The binder covers a lysine-rich stretch of inosine/xanthosine triphosphatase from Aliivibrio fischeri: one face of a helix, the loops beside it and a neighbouring basic patch. It is a 78-residue minibinder, with two helices joined by a long loop rich in aspartate.

Target sequence: MKVIIASQNPAKIAAVESAFNLAFPNDTFSFEGVSVKSGVPDQPMSCEETKQGAMNRINNAKIKLPNCDYYVGLEAGIEGNSTFAWMIIDNGLTVGESRSSSLPLPPQVIDEVKKGKELGDVMDEQFNTDNIKQKGGAIGLLTNNLLTRTSVYQQALILALIPFLHPTRF

Starting binder: SARARRQAVRRAIRRVERRIQQVYAAAGADGDDDDDDDDSGSGNGNLTRADYRALARLYSRLNRLEEILRRLLRAALQ

Predicted complex (target, then binder):
């Protein structure tokens, strides 16, 4: 079965691979990330805007690579003073959805994001990191690596897989 | 017929998809820019506020059509 991730971000791809292989250990999957647009501003600033971004990525992935078995959209965003991500999985018959755990942002970080700066750039600037959005992200940095973006996203993706683990109930 | 209904929905989906691509092309954002980072990214070209509103309406319609198609496909399997 072929799984399309609507992103080329390595952490997102790794989380999807892990979630699918854990949830379906007796199935064989291939995984492919694709570069697509979110159709929302670069820094989503609400739960609904973030979810729309994840859904748009799936729709654009279907246009780019049609007729695959699964499409997975992941979009990070801001809600209030916290960051989180939407996880959406679509196999053409069923849609599964879940949010990642949210994490609080320092006031100096959220103040800059609300001015229109992107979270990854603000984190790099204030914590003196290099391209953190392609690595552990805010999750790893703010937890002192007690959690990883991949592990947090894996949990949320497994939750989004629930309708596919119990297809007769959903 | 159920097959005819599914085909009509698929045609409507393709029409909305073309309109979405037209919005990106008119704004110069039809390239393979990647803005899919968890913490955000750039790549939307010169999309205006009006363009984002138009995209929001088009994607909302697309999501409704996809939901209809999923329901029709599930009914065909039962």
């Amino acid at each position: 079965m072929k799984v399309i991730i609507a992103s080329q971000n390595p952490a997102k791809i790794a989380a999807v691979e892990s979630a699918f292989n854990l949830a379906f250990p007796n199935d064989t999957f291939s995984f492919e990330g694709v570069s697509v647009k979110s159709g929302v501003p670069d820094q989503p600033m609400s739960c609904e805007e973030t979810k729309q971004g994840a859904m748009n990525r799936i729709n654009n992935a279907k246009i780019k690579l049609p007729n695959c078995d699964y499409y997975v959209g992941l979009e990070a965003g801001i809600e209030g003073n916290s960051t989180f991500a939407w996880m959406i999985i679509d196999n053409g018959l069923t849609v599964g959805e879940s949010r990642s755990s949210s994490l609080p942002l320092p006031p100096q970080v959220i103040d800059e994001v609300k001015k229109g700066k992107e979270l990854g750039d603000v984190m790099d600037e204030q914590f003196n990191t290099d391209n953190i959005k392609q690595k552990g992200g805010a999750i790893g940095l703010l937890t002192n690596n007690l959690l990883t973006r991949t592990s947090v996203y894996q949990q949320a993706l497994i939750l989004a897989l629930i309708p596919f683990l119990h297809p007769t109930r959903f | 017929s159920a097959r005819a209904r599914r085909q009509a929905v698929r045609r409507a989906i393709r029409r909305v998809e073309r309109r979405i691509q037209q919005v990106y092309a008119a704004a110069g954002a039809d390239g393979d820019d990647d803005d899919d980072d968890d913490d955000s990214g750039s790549g939307n070209g010169n999309l205006t506020r009006a363009d984002y509103r138009a995209l929001a309406r088009l994607y909302s319609r697309l999501n409704r059509l996809e939901e209809i198609l999923r329901r029709l496909l599930r009914a065909a399997l039962q």

All structures and outcomes here are computational predictions, untested by experiment. Each candidate is made from, and compared with, the best design so far, called the parent.

What happens when the binder's loop takes D34L and D38A? Predicted affinity is lower. In the parent, D34 only grazes target S35, while D38 forms a salt bridge with target R149. The candidate cannot be placed reliably, so losing that charge pair is only a possible cause.

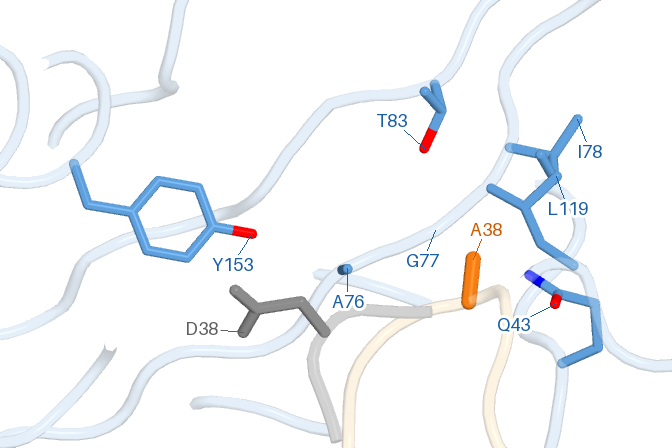
D38A overlaid on the parent's pose near target Q43, L119 and Y153, with the old side chain gray, the new orange and the target blue. These views use one predicted model apiece and draw its polar contacts as dashes; some don't hold up in repeat predictions, and the text doesn't count them.

How does R70K, in the binder's second helix, fare? It is predicted to be neutral, and the parent stays. Lysine keeps the salt bridge to target D90 and contact with target G92, L93 and V95, losing only T94. Either positive side chain seems to serve.

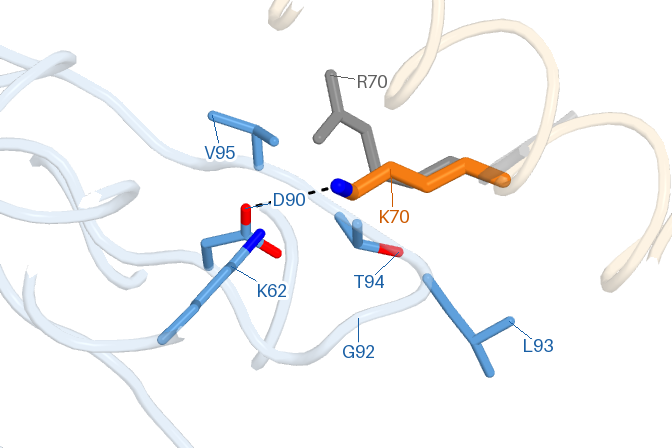
R70K beside target K62, D90 and G92 to V95.

Does L55I, a change of branching in the same helix, matter? The candidate underperforms in silico. Isoleucine rests against target G39, which leucine hardly reaches, and binder G41 gains a backbone hydrogen bond to target D42. These contacts do not explain the setback.

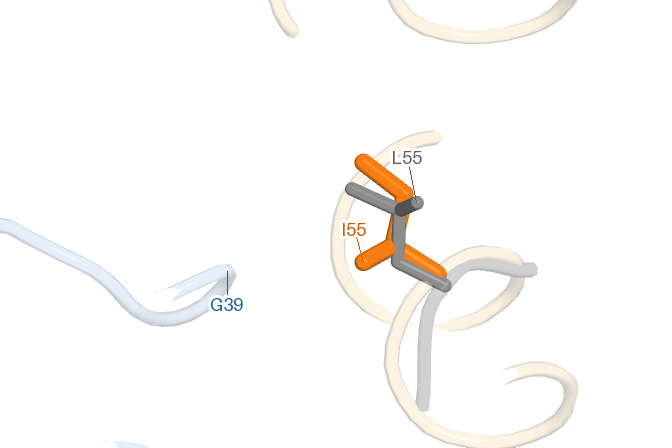
L55I next to target G39.

What follows from D37F with L62A? The pair is predicted to be deleterious. The parent's D37 hydrogen bonds to target N9 and touches target K133, while its L62 lies against target N59. Phenylalanine cannot make that bond and alanine has less reach, but the new placement is uncertain and either could be responsible.

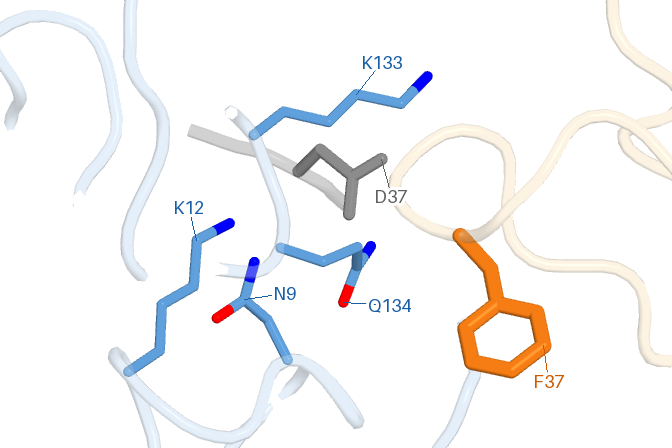
D37F on the parent's pose, near target N9, K12, K133 and Q134.

And G31Q with D37V? Predicted affinity falls, and no dependable pose emerges. Binder G31 only brushes target K37 in the parent. Both hydrophobic replacements of D37 fit a preference for a carboxylate among these polar and basic residues, though neither is tested alone.

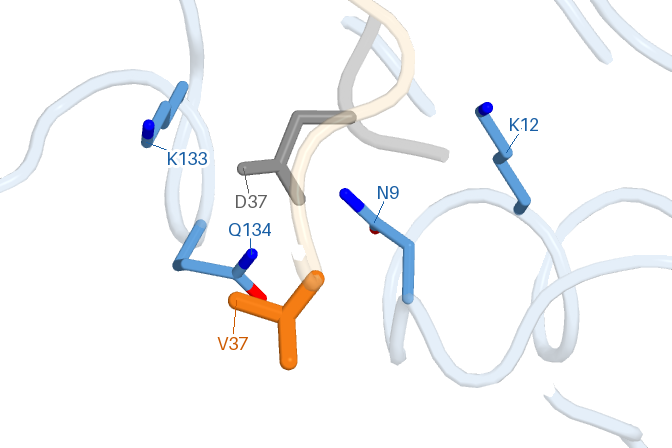
D37V on the parent's pose, with target N9, K12, K133 and Q134.

What does L73R do near the binder's end? It outperforms in silico and becomes the parent. Leucine leans on target L93, whereas arginine hydrogen bonds to the backbone of target G92. A long donor plausibly suits this loop's carbonyl, and the gain comes despite binder D32 losing its salt bridge to target K64.

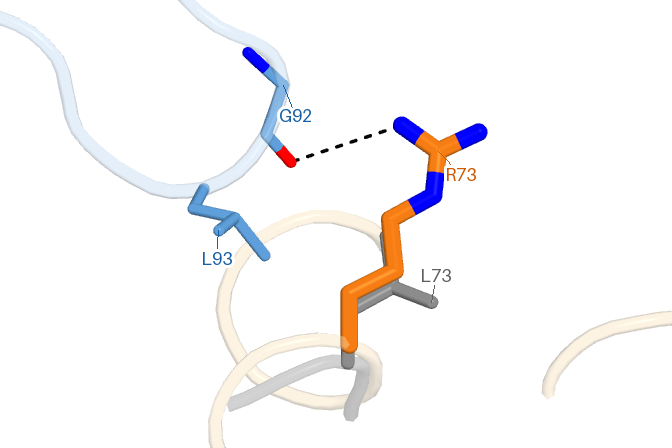
L73R beside target G92 and L93.

Does S42G make a difference in the binder's loop? Predicted affinity is about the same, and the parent is kept. Serine skims target D42, and glycine skims target D42 and R57, so the side chain appears to contribute little.

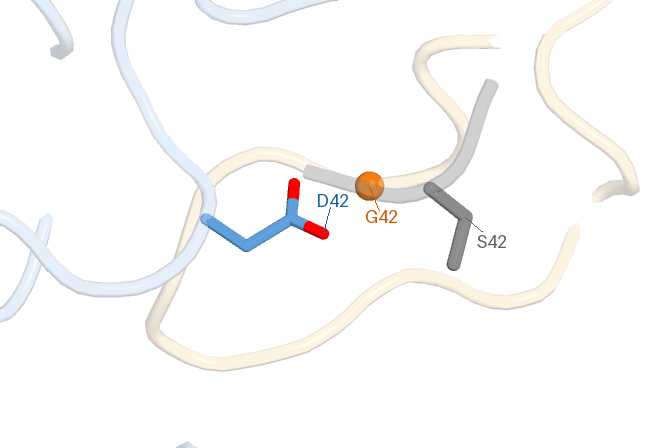
S42G near target D42.

What comes of replacing two tyrosines, with Y52F and Y59N? Predicted affinity is higher, and both substitutions carry forward. F52 covers target G39, V40 and P41 as tyrosine does. Binder residue 59 stays against target N56 but moves its hydrogen bond from target N60 to target N59. Binder Y24 now bonds to target N60, binder Q21 meets target I63, and binder D32 regains its bridge. The smaller residue may let the first helix settle closer, although neither substitution is isolated.

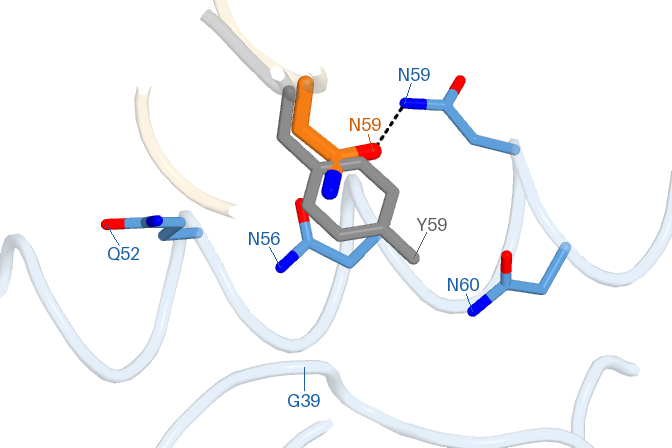
Y59N among target Q52, N56, N59 and N60.

How do two aromatics, D33W and R73F, compare? They underperform in silico. W33 keeps a backbone hydrogen bond to target S35 but trades a salt bridge with target K37 for packing. F73 touches target L93 and gives up the bond to target G92. Those polar losses may outweigh a new hydrogen bond from binder R74 to target T94.

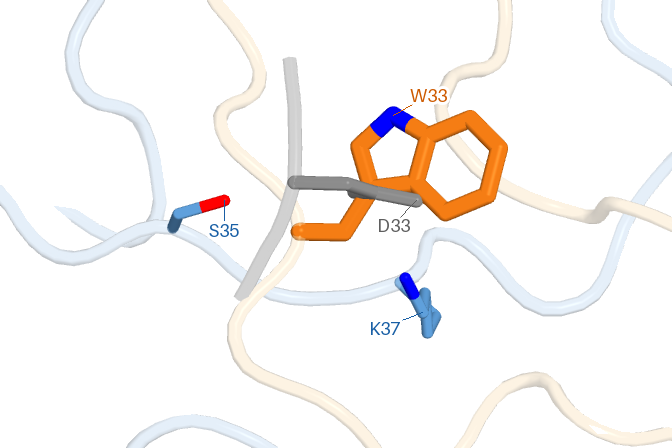
D33W beside target S35 and K37.

What about D39F with R73E? This combination is predicted to be deleterious. F39 lies against target L119, K133 and G137, without the parent's hydrogen bonds to target G120 and A138. E73 touches target L93 but cannot donate to the G92 backbone, and binder E66 now sits near the like-charged target D90. Lost bonds and repulsion could both contribute.

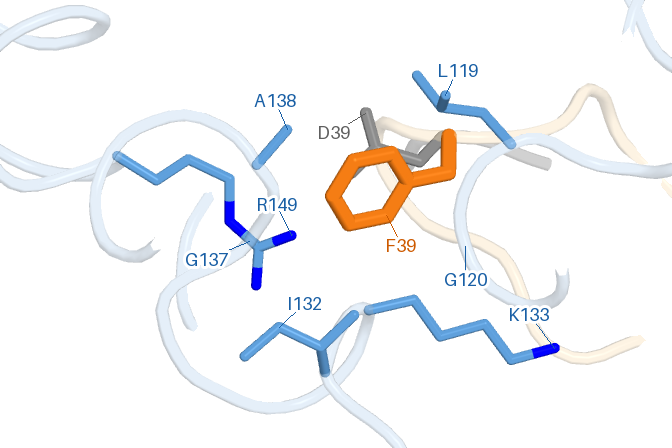
D39F among target L119, G120, K133, G137 and A138.

Where do L62S and R74L lead? Predicted affinity is much lower. S62 scarcely reaches target N59, and L74 keeps contact with target L93 but loses the hydrogen bond to its backbone. Binder Q21 also leaves target I63, while binder Y24 and N59 lose their bonds to target N60 and N59 respectively, suggesting that both helices loosen.

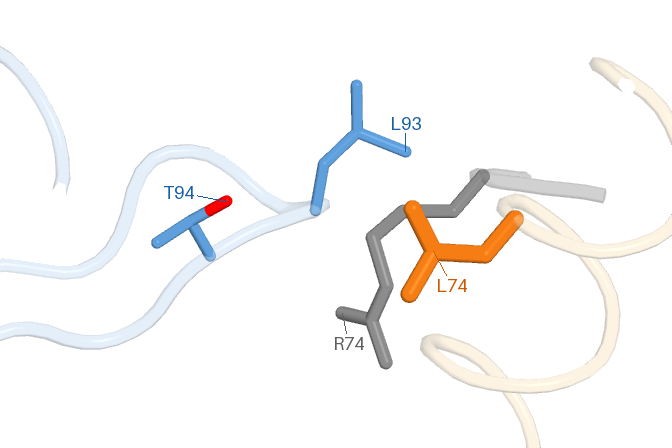
R74L next to target L93 and T94.

What is the effect of Y24E and R70P, one in each helix? The candidate underperforms by a wide margin in silico, and its position on the target is unresolved. The parent's Y24 touches target K37 and hydrogen bonds to target G39 and N60, while its R70 pairs with target D90. Glutamate lacks the ring, and proline removes the charge and probably distorts the helix; their shares cannot be separated.

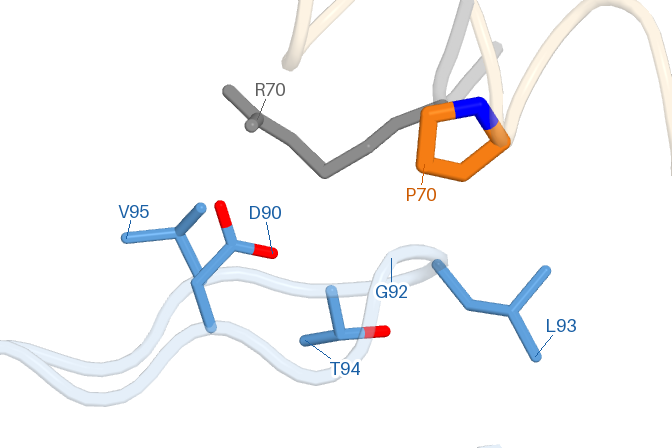
R70P on the parent's pose, by target D90 and G92 to V95.

What if F52Y restores a tyrosine, alongside N63E? The result is predicted to be neutral, and neither is kept. Both rings cover target G39, V40 and P41, hinting that Y59N matters more in the earlier pair. E63 stays against target M55 but loses the hydrogen bond to target N59, at no evident net cost.

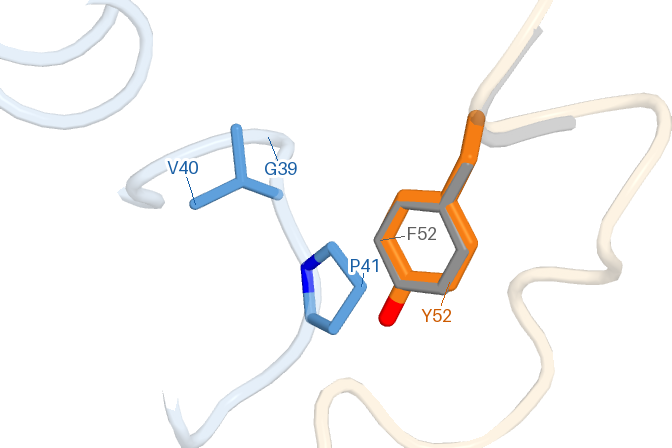
F52Y against target G39, V40 and P41.

How does S42G behave when joined by E17Q? The pair is predicted to be beneficial and gives the new parent. Binder residue 17 still rests on target I63, residue 42 still grazes target D42, and binder R73 gains packing against target G92 and L93. Since S42G alone is neutral in an earlier parent, removing the charge at 17 may be what helps, but the local contacts do not show why.

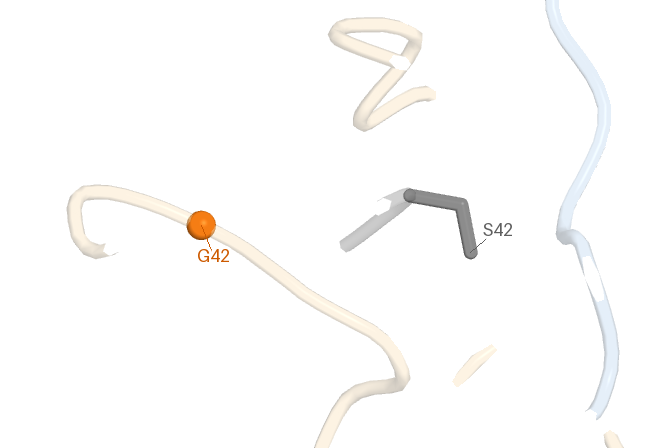
S42G, with the old binder overlaid on the new pose and no target residue close enough to draw.

And R70K, this time with L77T? Predicted affinity is lower. K70 again keeps target D90 and loses target T94, T77 gives up leucine's contact with target L93, and binder R73 no longer packs against target G92. The earlier neutral R70K points tentatively to the lost hydrophobic contact at 77.

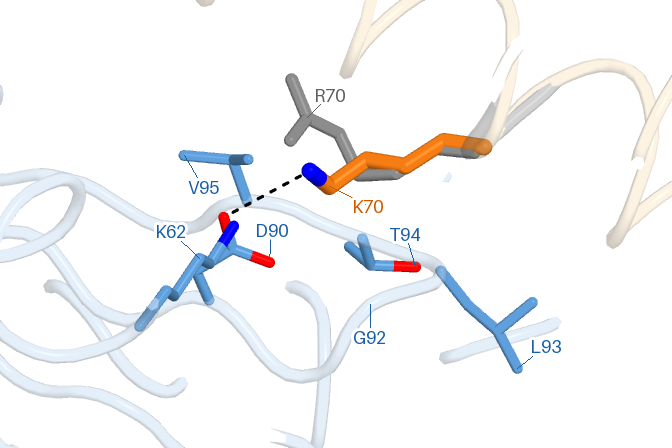
R70K with target K62, D90 and G92 to V95.

What do Y24I and D36G bring? Together they are predicted to be deleterious. I24 only brushes target N60, without tyrosine's hydrogen bonds. The parent's D36 bonds to target S7 and forms salt bridges with target K12 and R57, whereas G36 makes faint contact with target N9, K133 and Q134. Either loss could account for the outcome.

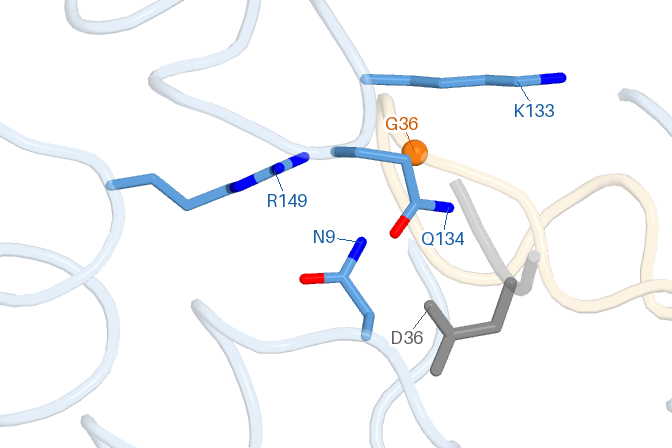
D36G near target N9, K133, Q134 and R149, with the old binder overlaid on the new pose.

The best design overall carries E17Q, S42G, Y52F, Y59N and L73R. Its predicted affinity is far higher than that of the starting binder, and its interface is modelled with confidence.

Final binder: SARARRQAVRRAIRRVQRRIQQVYAAAGADGDDDDDDDDSGGGNGNLTRADFRALARLNSRLNRLEEILRRLRRAALQ

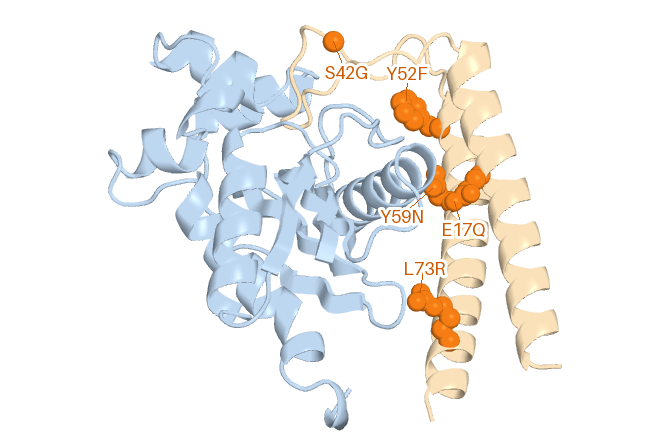
The final complex, with the target pale blue, the binder pale orange and side chains that differ from the start as orange spheres.

The predictions favor a binder with an acidic loop facing the target's basic residues: D32 toward K64, D36 toward K12 and R57, and D35, D37 and D39 around K133. Along the target's helix and adjoining loop, they favor binder glutamines at 17 and 21, tyrosine at 24, either phenylalanine or tyrosine at 52, asparagine at 59, and leucines at 55 and 62. Around target D90 to V95, they favor a positive charge at binder position 70, arginines that bond to the backbone at 73 and 74, and leucine at 77. Many of these preferences rest on paired substitutions or modelled contacts alone. With that caution, the predictions argue against swapping loop aspartates for hydrophobic residues, removing the donors at 24, 73 and 74, shrinking the leucines at 62 and 77, or putting proline in the second helix.